# Fitting a nanobody to autophagy-related protein 8B

The site on plant autophagy-related protein 8B posed a problem of mixed chemistry. Lysines, arginines and a few glutamates lay among nonpolar side chains, on a surface built from helices, loops and strands. A binder had to cover the oily parts without leaving nearby charges stranded away from both water and a partner.

Target sequence: MAKSSFKLDHTLERRQAEANRIREKYSDRIPVIVEKAERSDIPDIDKKKYLVPADLTVGQFVYVVRKRIKLSPEKAIFIFVKNTLPPTAALMSAIYEENKDEDGFLYMTYSGENTFGLL

Starting nanobody: QVQLQESGGGLVQAGGSLRLSCAASGRISNIASMGWYRQAPGKERELVATITSDGIIKYADSVRGRFTIARDNAKNTVYLQMNSLNPEDTAVYYCNADRLDSVGIALDDYWGQGTQVTVSS

Here is the predicted structure of the unmutated complex.
């Protein structure tokens, strides 16, 4: 079982306070935590916390993450929300409203493999 | 990698004034906003005032008309002029700065150590 390192490093109260601060100060942005899936050989990401424009699509955000980890052009990247691949044409705001954590952040996990469960 | 240095706190009588300062140093490029938050004993940290690099200002309703925030972009310093202080303003005041990466999405936030403001009746 992989736990979010952001959740391990910060209490629920502090995570809630931070998400609330972001939403209040940057009302057109959504607070997103991006972390690497356990056991993936894809490069690590250097920053976990993102202020994502509400009108950005999932596909556009995947591109941002791809560039940040400097992934080789021939390698695939998959970004999951609650172990499911969100539609690339969906707005990040829609994904947020349906999947936000109790702390107010949207958690996304990236991997080089498109695997579900025991694949 | 951004350091925030607060000054100007202290003890003041009700009806008095204080001016807080917060200077940012270190990797200070791309600071998107600076501001002040406060925390009274037993309460959650709350917004007091923020100012963005392009000059957008927000105040908590409880301080509007009494407090004024100003930013000196050349010195990366933010000021909070606090007038007509009352005992309910007693709190530790924290400076905050948000820095964004070059594409404007990844967030680093920084907080000062806090400066005590005590308003006696």

Every structure and binding outcome here was computed, and none was measured. Residues are numbered sequentially along each chain, not by an antibody scheme. All changes were made in the binder, and each mutant was compared with its parent, the best design up to that point.

In the starting model, the binder's CDR3 paired backbone to backbone with the target strand carrying K49 and L51. CDR1, CDR2 and parts of the framework faced the target helix bearing R21, E24 and K25.

## 1. L107E

L107E was predicted to diminish binding. The parent's leucine, in CDR3, nestled against target I22, K49 and L51 while its backbone hydrogen-bonded to that of K49. The mutant could not be placed with confidence. Even with a lysine nearby, burying a carboxylate in this largely nonpolar spot was probably too costly.

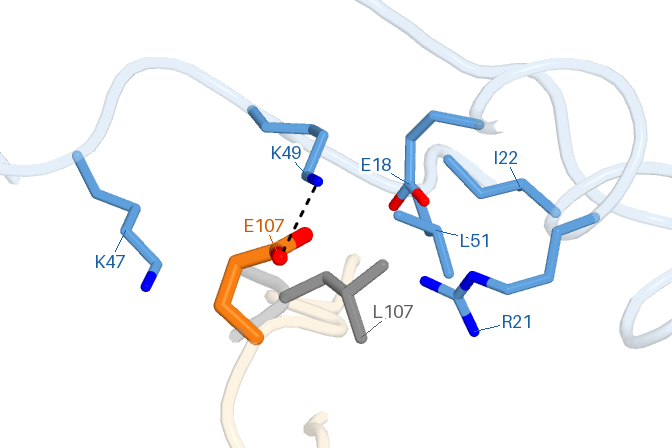
L107E near target I22, K49 and L51, with the old side chain in gray, the new one in orange and target residues in blue. Each close-up shows one of several predicted models, with close polar atoms joined by dashes; some don't hold up in repeat predictions, and the text doesn't count them.

## 2. K58I

The prediction for K58I was a boost in binding. In CDR2, the lysine had donated a hydrogen bond to the backbone of target E24, whereas isoleucine lay against E24 and K25. Both target residues have hydrocarbon stems beneath their charged tips, which isoleucine could plausibly cover without bringing another positive charge near K25.

Elsewhere, binder A32 met target Y26 and binder Y37 gained a hydrogen bond to target R21. Binder W111 left R21, and binder R99 no longer sat near the like charge of target K47. This mutant became the parent.

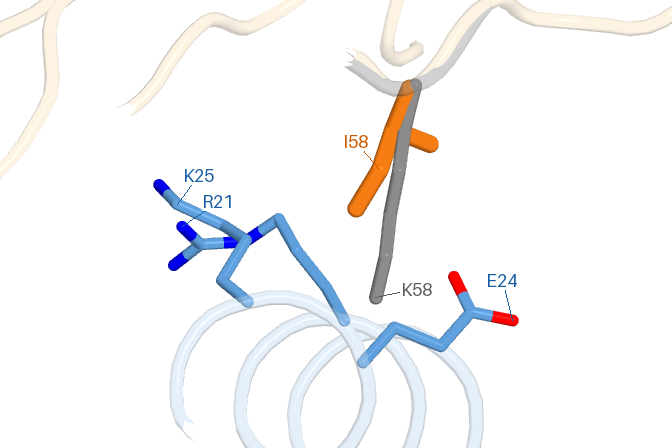
K58I beside target R21, E24 and K25, with the old binder laid onto the new pose.

## 3. I58L/G104P

Together, I58L/G104P were predicted to diminish binding sharply. Binder I58 had covered target E24 and K25, and the backbone of G104 in CDR3 had hydrogen-bonded to target R29. No reliable complex emerged for the mutant. Proline may have denied the loop a shape open to glycine, or leucine may have fitted the helix less well; the two effects could not be separated.

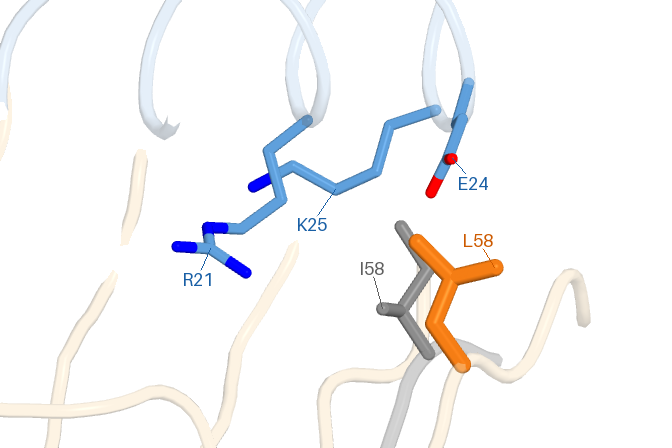
I58L with target R21, E24 and K25.

## 4. D108V

With D108V, predicted binding diminished. The CDR3 aspartate had rested against target K47 and formed a salt bridge with it. The mutant's placement was too uncertain to read contacts from, but valine has no polar side-chain group to offer a lysine, which may explain the loss.

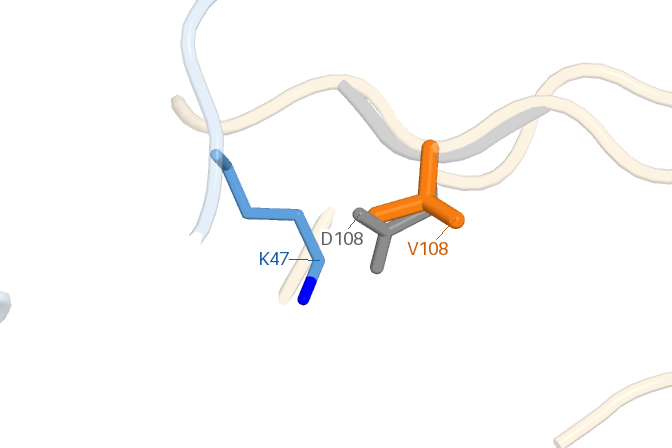
D108V next to target K47.

## 5. S33V

S33V greatly diminished modelled binding. The small CDR1 serine had made hydrogen bonds to both target K25 and Y26, and the valine mutant found no dependable position on the target. Valine removed the hydroxyl and added a branch close to the backbone, either of which could have upset a close polar fit.

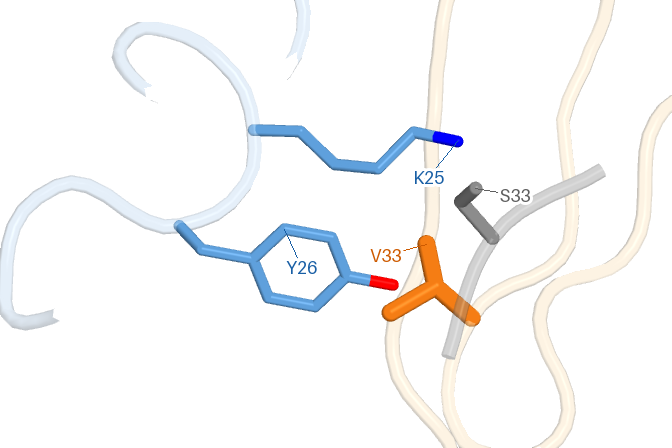
S33V alongside target K25 and Y26.

## 6. D109Y

D109Y was predicted to boost binding. This CDR3 position gave up a salt bridge to target K49, and the tyrosine instead lay against E18 and K49 and hydrogen-bonded to E18. Binder E44 also gained a salt bridge with target R14, and binder D98 settled against target Y26.

Aspartate had been close to the negative charge of target E18 in the starting model. A neutral ring with a hydroxyl at its far end apparently turned that neighbour into a partner. The change was carried forward with K58I.

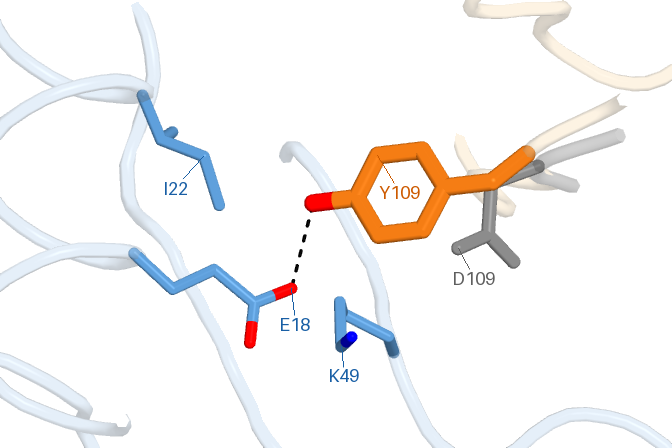
D109Y among target E18, I22 and K49.

## 7. A32I/I105L

A boost in predicted binding followed A32I/I105L. In CDR1, isoleucine contacted target Y26 as alanine had. In CDR3, residue 105 kept its backbone bond to target L51 and its contacts with P53 and V64, but leucine exchanged Y50 and V52 for F61. Binder T50 also gained a hydrogen bond to target K25.

Leucine branches farther from the backbone than isoleucine, which may have suited this hydrophobic patch, although neither change was tested alone. Both passed into the new parent.

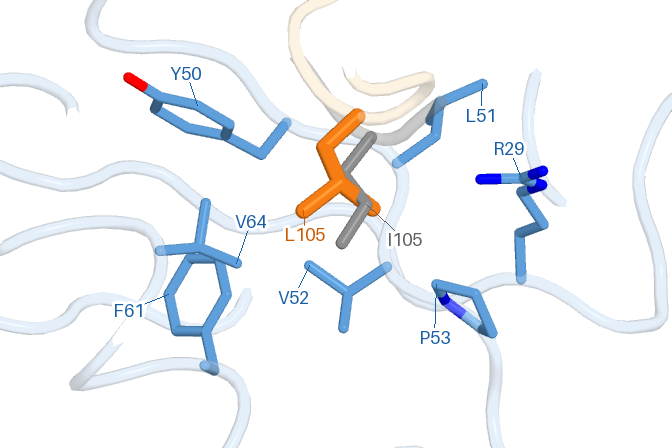
I105L amid target Y50, L51, V52, P53, F61 and V64.

## 8. D54G/L100K

D54G/L100K was predicted to diminish binding severely. Position 54 in CDR2 had no consistent contact with the target before or after. In CDR3, L100 had leaned on target L51, whereas lysine put a positive charge near target R29. The hydrogen bonds from binder S33 and T50 to target K25 disappeared, as did the one from binder G104 to target R29. Repulsion in place of nonpolar contact was a likely cause, though glycine might also have loosened CDR2.

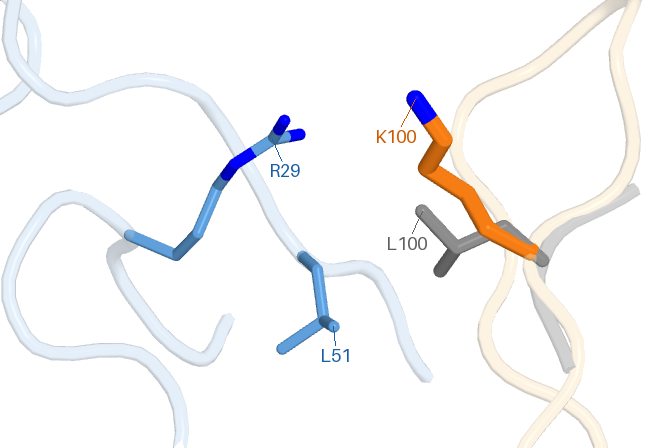
L100K with target R29 and L51.

## 9. Y109N

Computed binding diminished steeply with Y109N. Tyrosine had both covered and hydrogen-bonded to target E18, while asparagine only grazed target R21. Binder D98 gained a salt bridge to R21, but the framework lost two links, from Y37 to target R21 and from E44 to target R14. Asparagine, though polar, seemed too short to do the tyrosine's job.

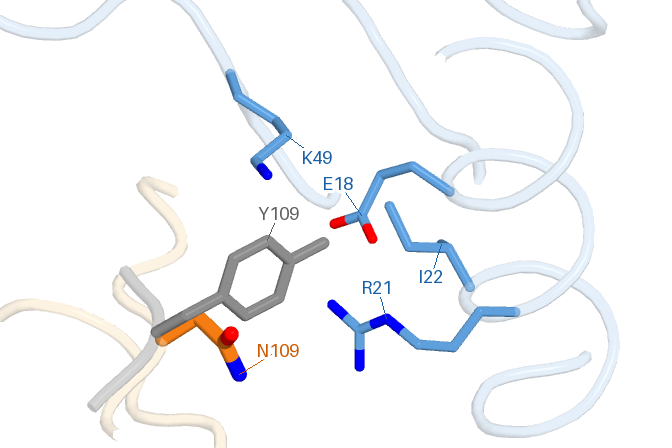
Y109N near target E18, R21, I22 and K49.

## 10. S33T

For S33T, the models predicted greatly diminished binding. Threonine kept the hydrogen bond to target Y26 but lost the one to K25, and binder T50 lost its hold on K25 as well. A hydroxyl was therefore not enough. Threonine and valine both branch at the first side-chain carbon, suggesting that extra bulk there disturbed the arrangement around the target lysine.

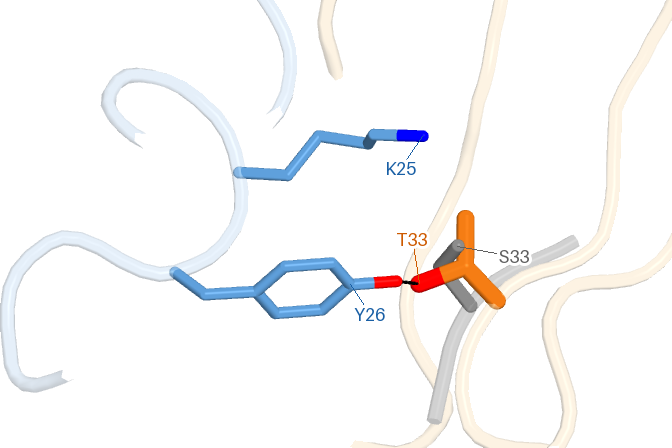
S33T beside target K25 and Y26.

## 11. D108S

D108S left predicted binding essentially unchanged, and the parent kept its aspartate. Serine replaced the salt bridge and packing against target K47 with a hydrogen bond to the same residue. Set beside D108V, this suggested that K47 needed a polar partner but not necessarily a charged one.

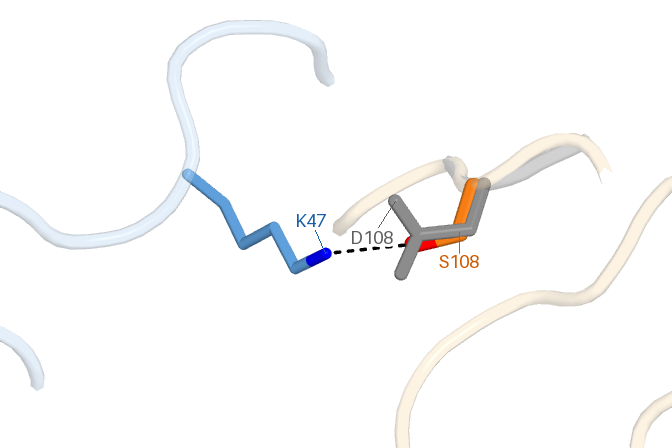
D108S with target K47.

## 12. N96T/D101F

The CDR3 pair N96T/D101F was predicted to diminish binding by a wide margin. Binder N96 had only brushed target K25, while D101 had formed a salt bridge with target R68. The mutant yielded no trustworthy pose. Trading that charge pair for a bulky nonpolar ring was a plausible cause, but a contribution from threonine could not be excluded.

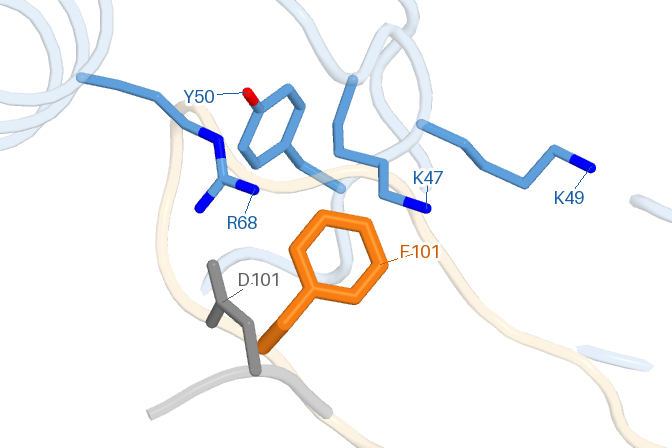
D101F near target K47, K49, Y50 and R68, with the mutant laid onto the earlier design's pose.

## 13. Y109S

Y109S strongly diminished expected binding. Serine hydrogen-bonded to target R21 and gave up the tyrosine's contacts with E18. As with asparagine, binder D98 gained a salt bridge to target R21, while binder Y37 and E44 lost their bonds to target R21 and R14. That two small polar residues produced the same pattern pointed to the reach and surface of tyrosine as its useful features.

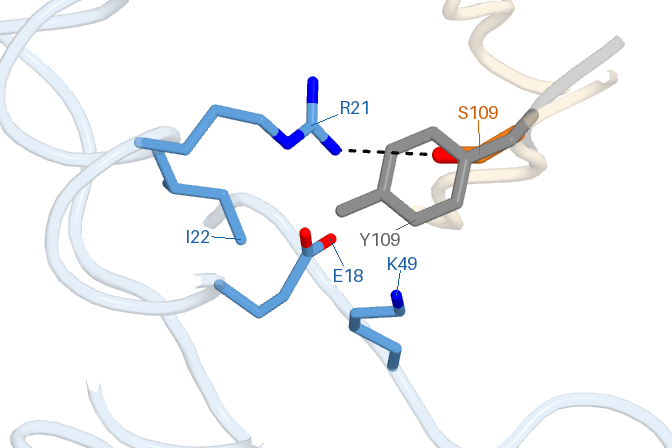
Y109S among target E18, R21, I22 and K49.

## 14. G104A

Binding was predicted to diminish with G104A. Glycine's backbone hydrogen bond to target R29 vanished, and alanine made no lasting contact in its place. Binder T50 also lost its hydrogen bond to target K25. Glycine can adopt backbone angles that are unfavorable for other residues, so even a methyl group may have reshaped this part of CDR3.

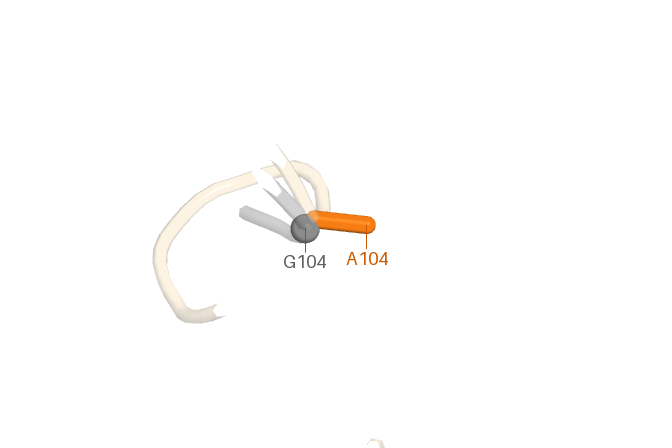
G104A, with no target residue close enough to be drawn.

## 15. L105P

The L105P mutant showed diminished binding in the prediction. Proline retained the backbone bond to target L51, but lay against Y50, L51 and V52 instead of P53, F61 and V64. The hydrogen bonds from binder G104 to target R29 and from binder T50 to target K25 were lost. The compact ring probably could not reach across to the target helix, and its rigidity may have displaced the neighbouring glycine.

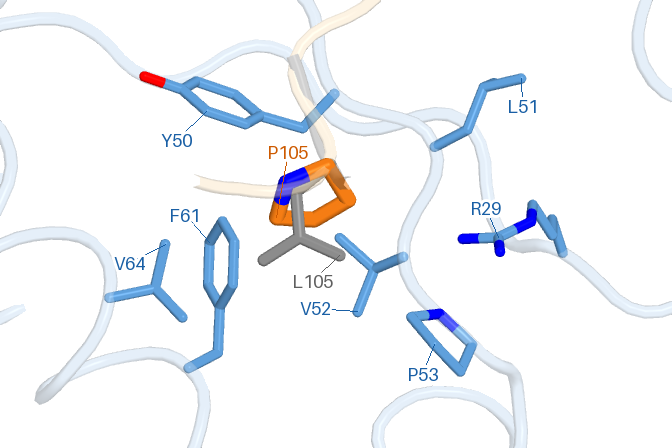
L105P with target R29, Y50, L51, V52, P53, F61 and V64.

## 16. I32V

I32V made no appreciable difference to predicted binding, so isoleucine stayed. Valine rested on target Y26 just as the longer side chain had. Isoleucine's extra carbon apparently added little to the contact with that ring.

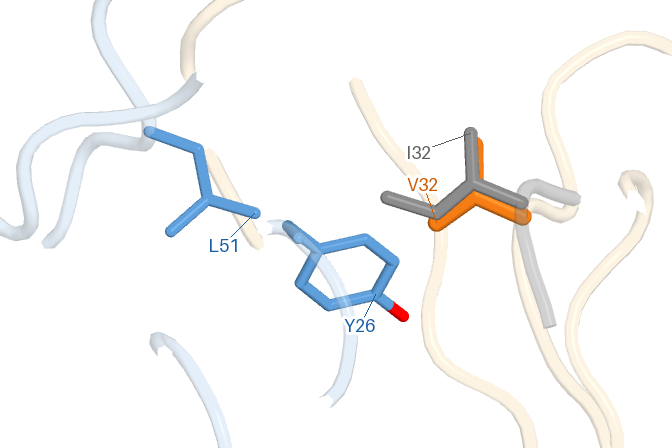
I32V near target Y26 and L51.

## 17. T52I/L107F

T52I/L107F was predicted to diminish binding heavily. In CDR2, residue 52 shifted from target K25 to Y26. Phenylalanine at 107 kept the leucine's contacts, including the backbone bond, and added target Y26 and Y50.

Binder N96, L105 and W111 gained contacts with target K25, V52 and R21, respectively, but binder Y37, E44 and T50 lost their polar links to target R21, R14 and K25. The larger ring may have shifted the nanobody, or isoleucine may have disrupted the surroundings of target K25. The contacts did not settle which.

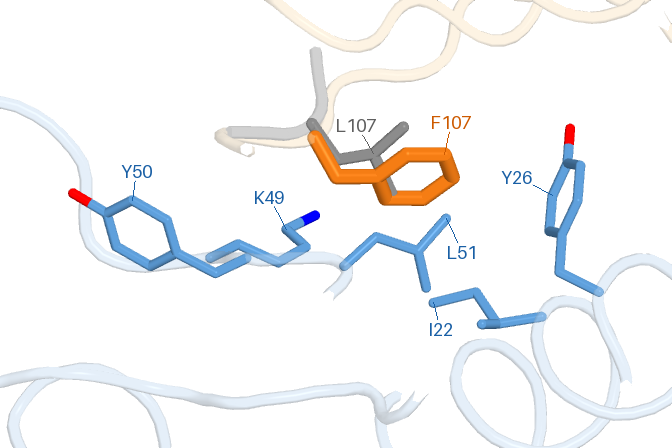
L107F amid target I22, Y26, K49, Y50 and L51.

## The final design

The best design was mutant 7, which carried A32I/K58I/I105L/D109Y. Its interface was modelled with confidence, and it was predicted to bind far better than the starting nanobody.

Final sequence: QVQLQESGGGLVQAGGSLRLSCAASGRISNIISMGWYRQAPGKERELVATITSDGIIIYADSVRGRFTIARDNAKNTVYLQMNSLNPEDTAVYYCNADRLDSVGLALDYYWGQGTQVTVSS

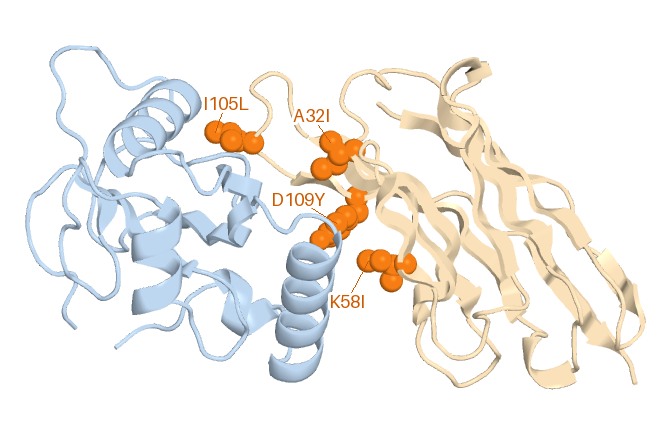
The whole final complex, with the target in pale blue, the binder in pale orange and the side chains that differ from the start as orange spheres.

## What this target wants from a binder

The predictions favored a CDR3 that paired with the backbone of target K49 and L51 and set aliphatic side chains on the neighbouring nonpolar surface. Binder L107 met target I22 and L51, binder L105 reached target P53, F61 and V64, and binder L100 covered target L51. Glycine at 104 preserved a backbone link to target R29.

Around that core, the models favored a partner for each nearby charge. Binder D98, D101 and E44 paired with target K25, R68 and R14, respectively, while either aspartate or serine at 108 served target K47. Along the helix and the adjoining loop, the preferred residues were tyrosine at 109 for target E18, isoleucine at 58 for target E24 and K25, and unbranched serine at 33 for target K25 and Y26. Isoleucine and valine at 32 did about equally well against target Y26.

The predictions argued against a negative charge at binder position 107, branching at 33, small polar residues at 109, valine at 108, proline at 105 and replacement of G104. Lysine at 100 and phenylalanine at 101 or 107 were also suspect, though each was seen only alongside a second change.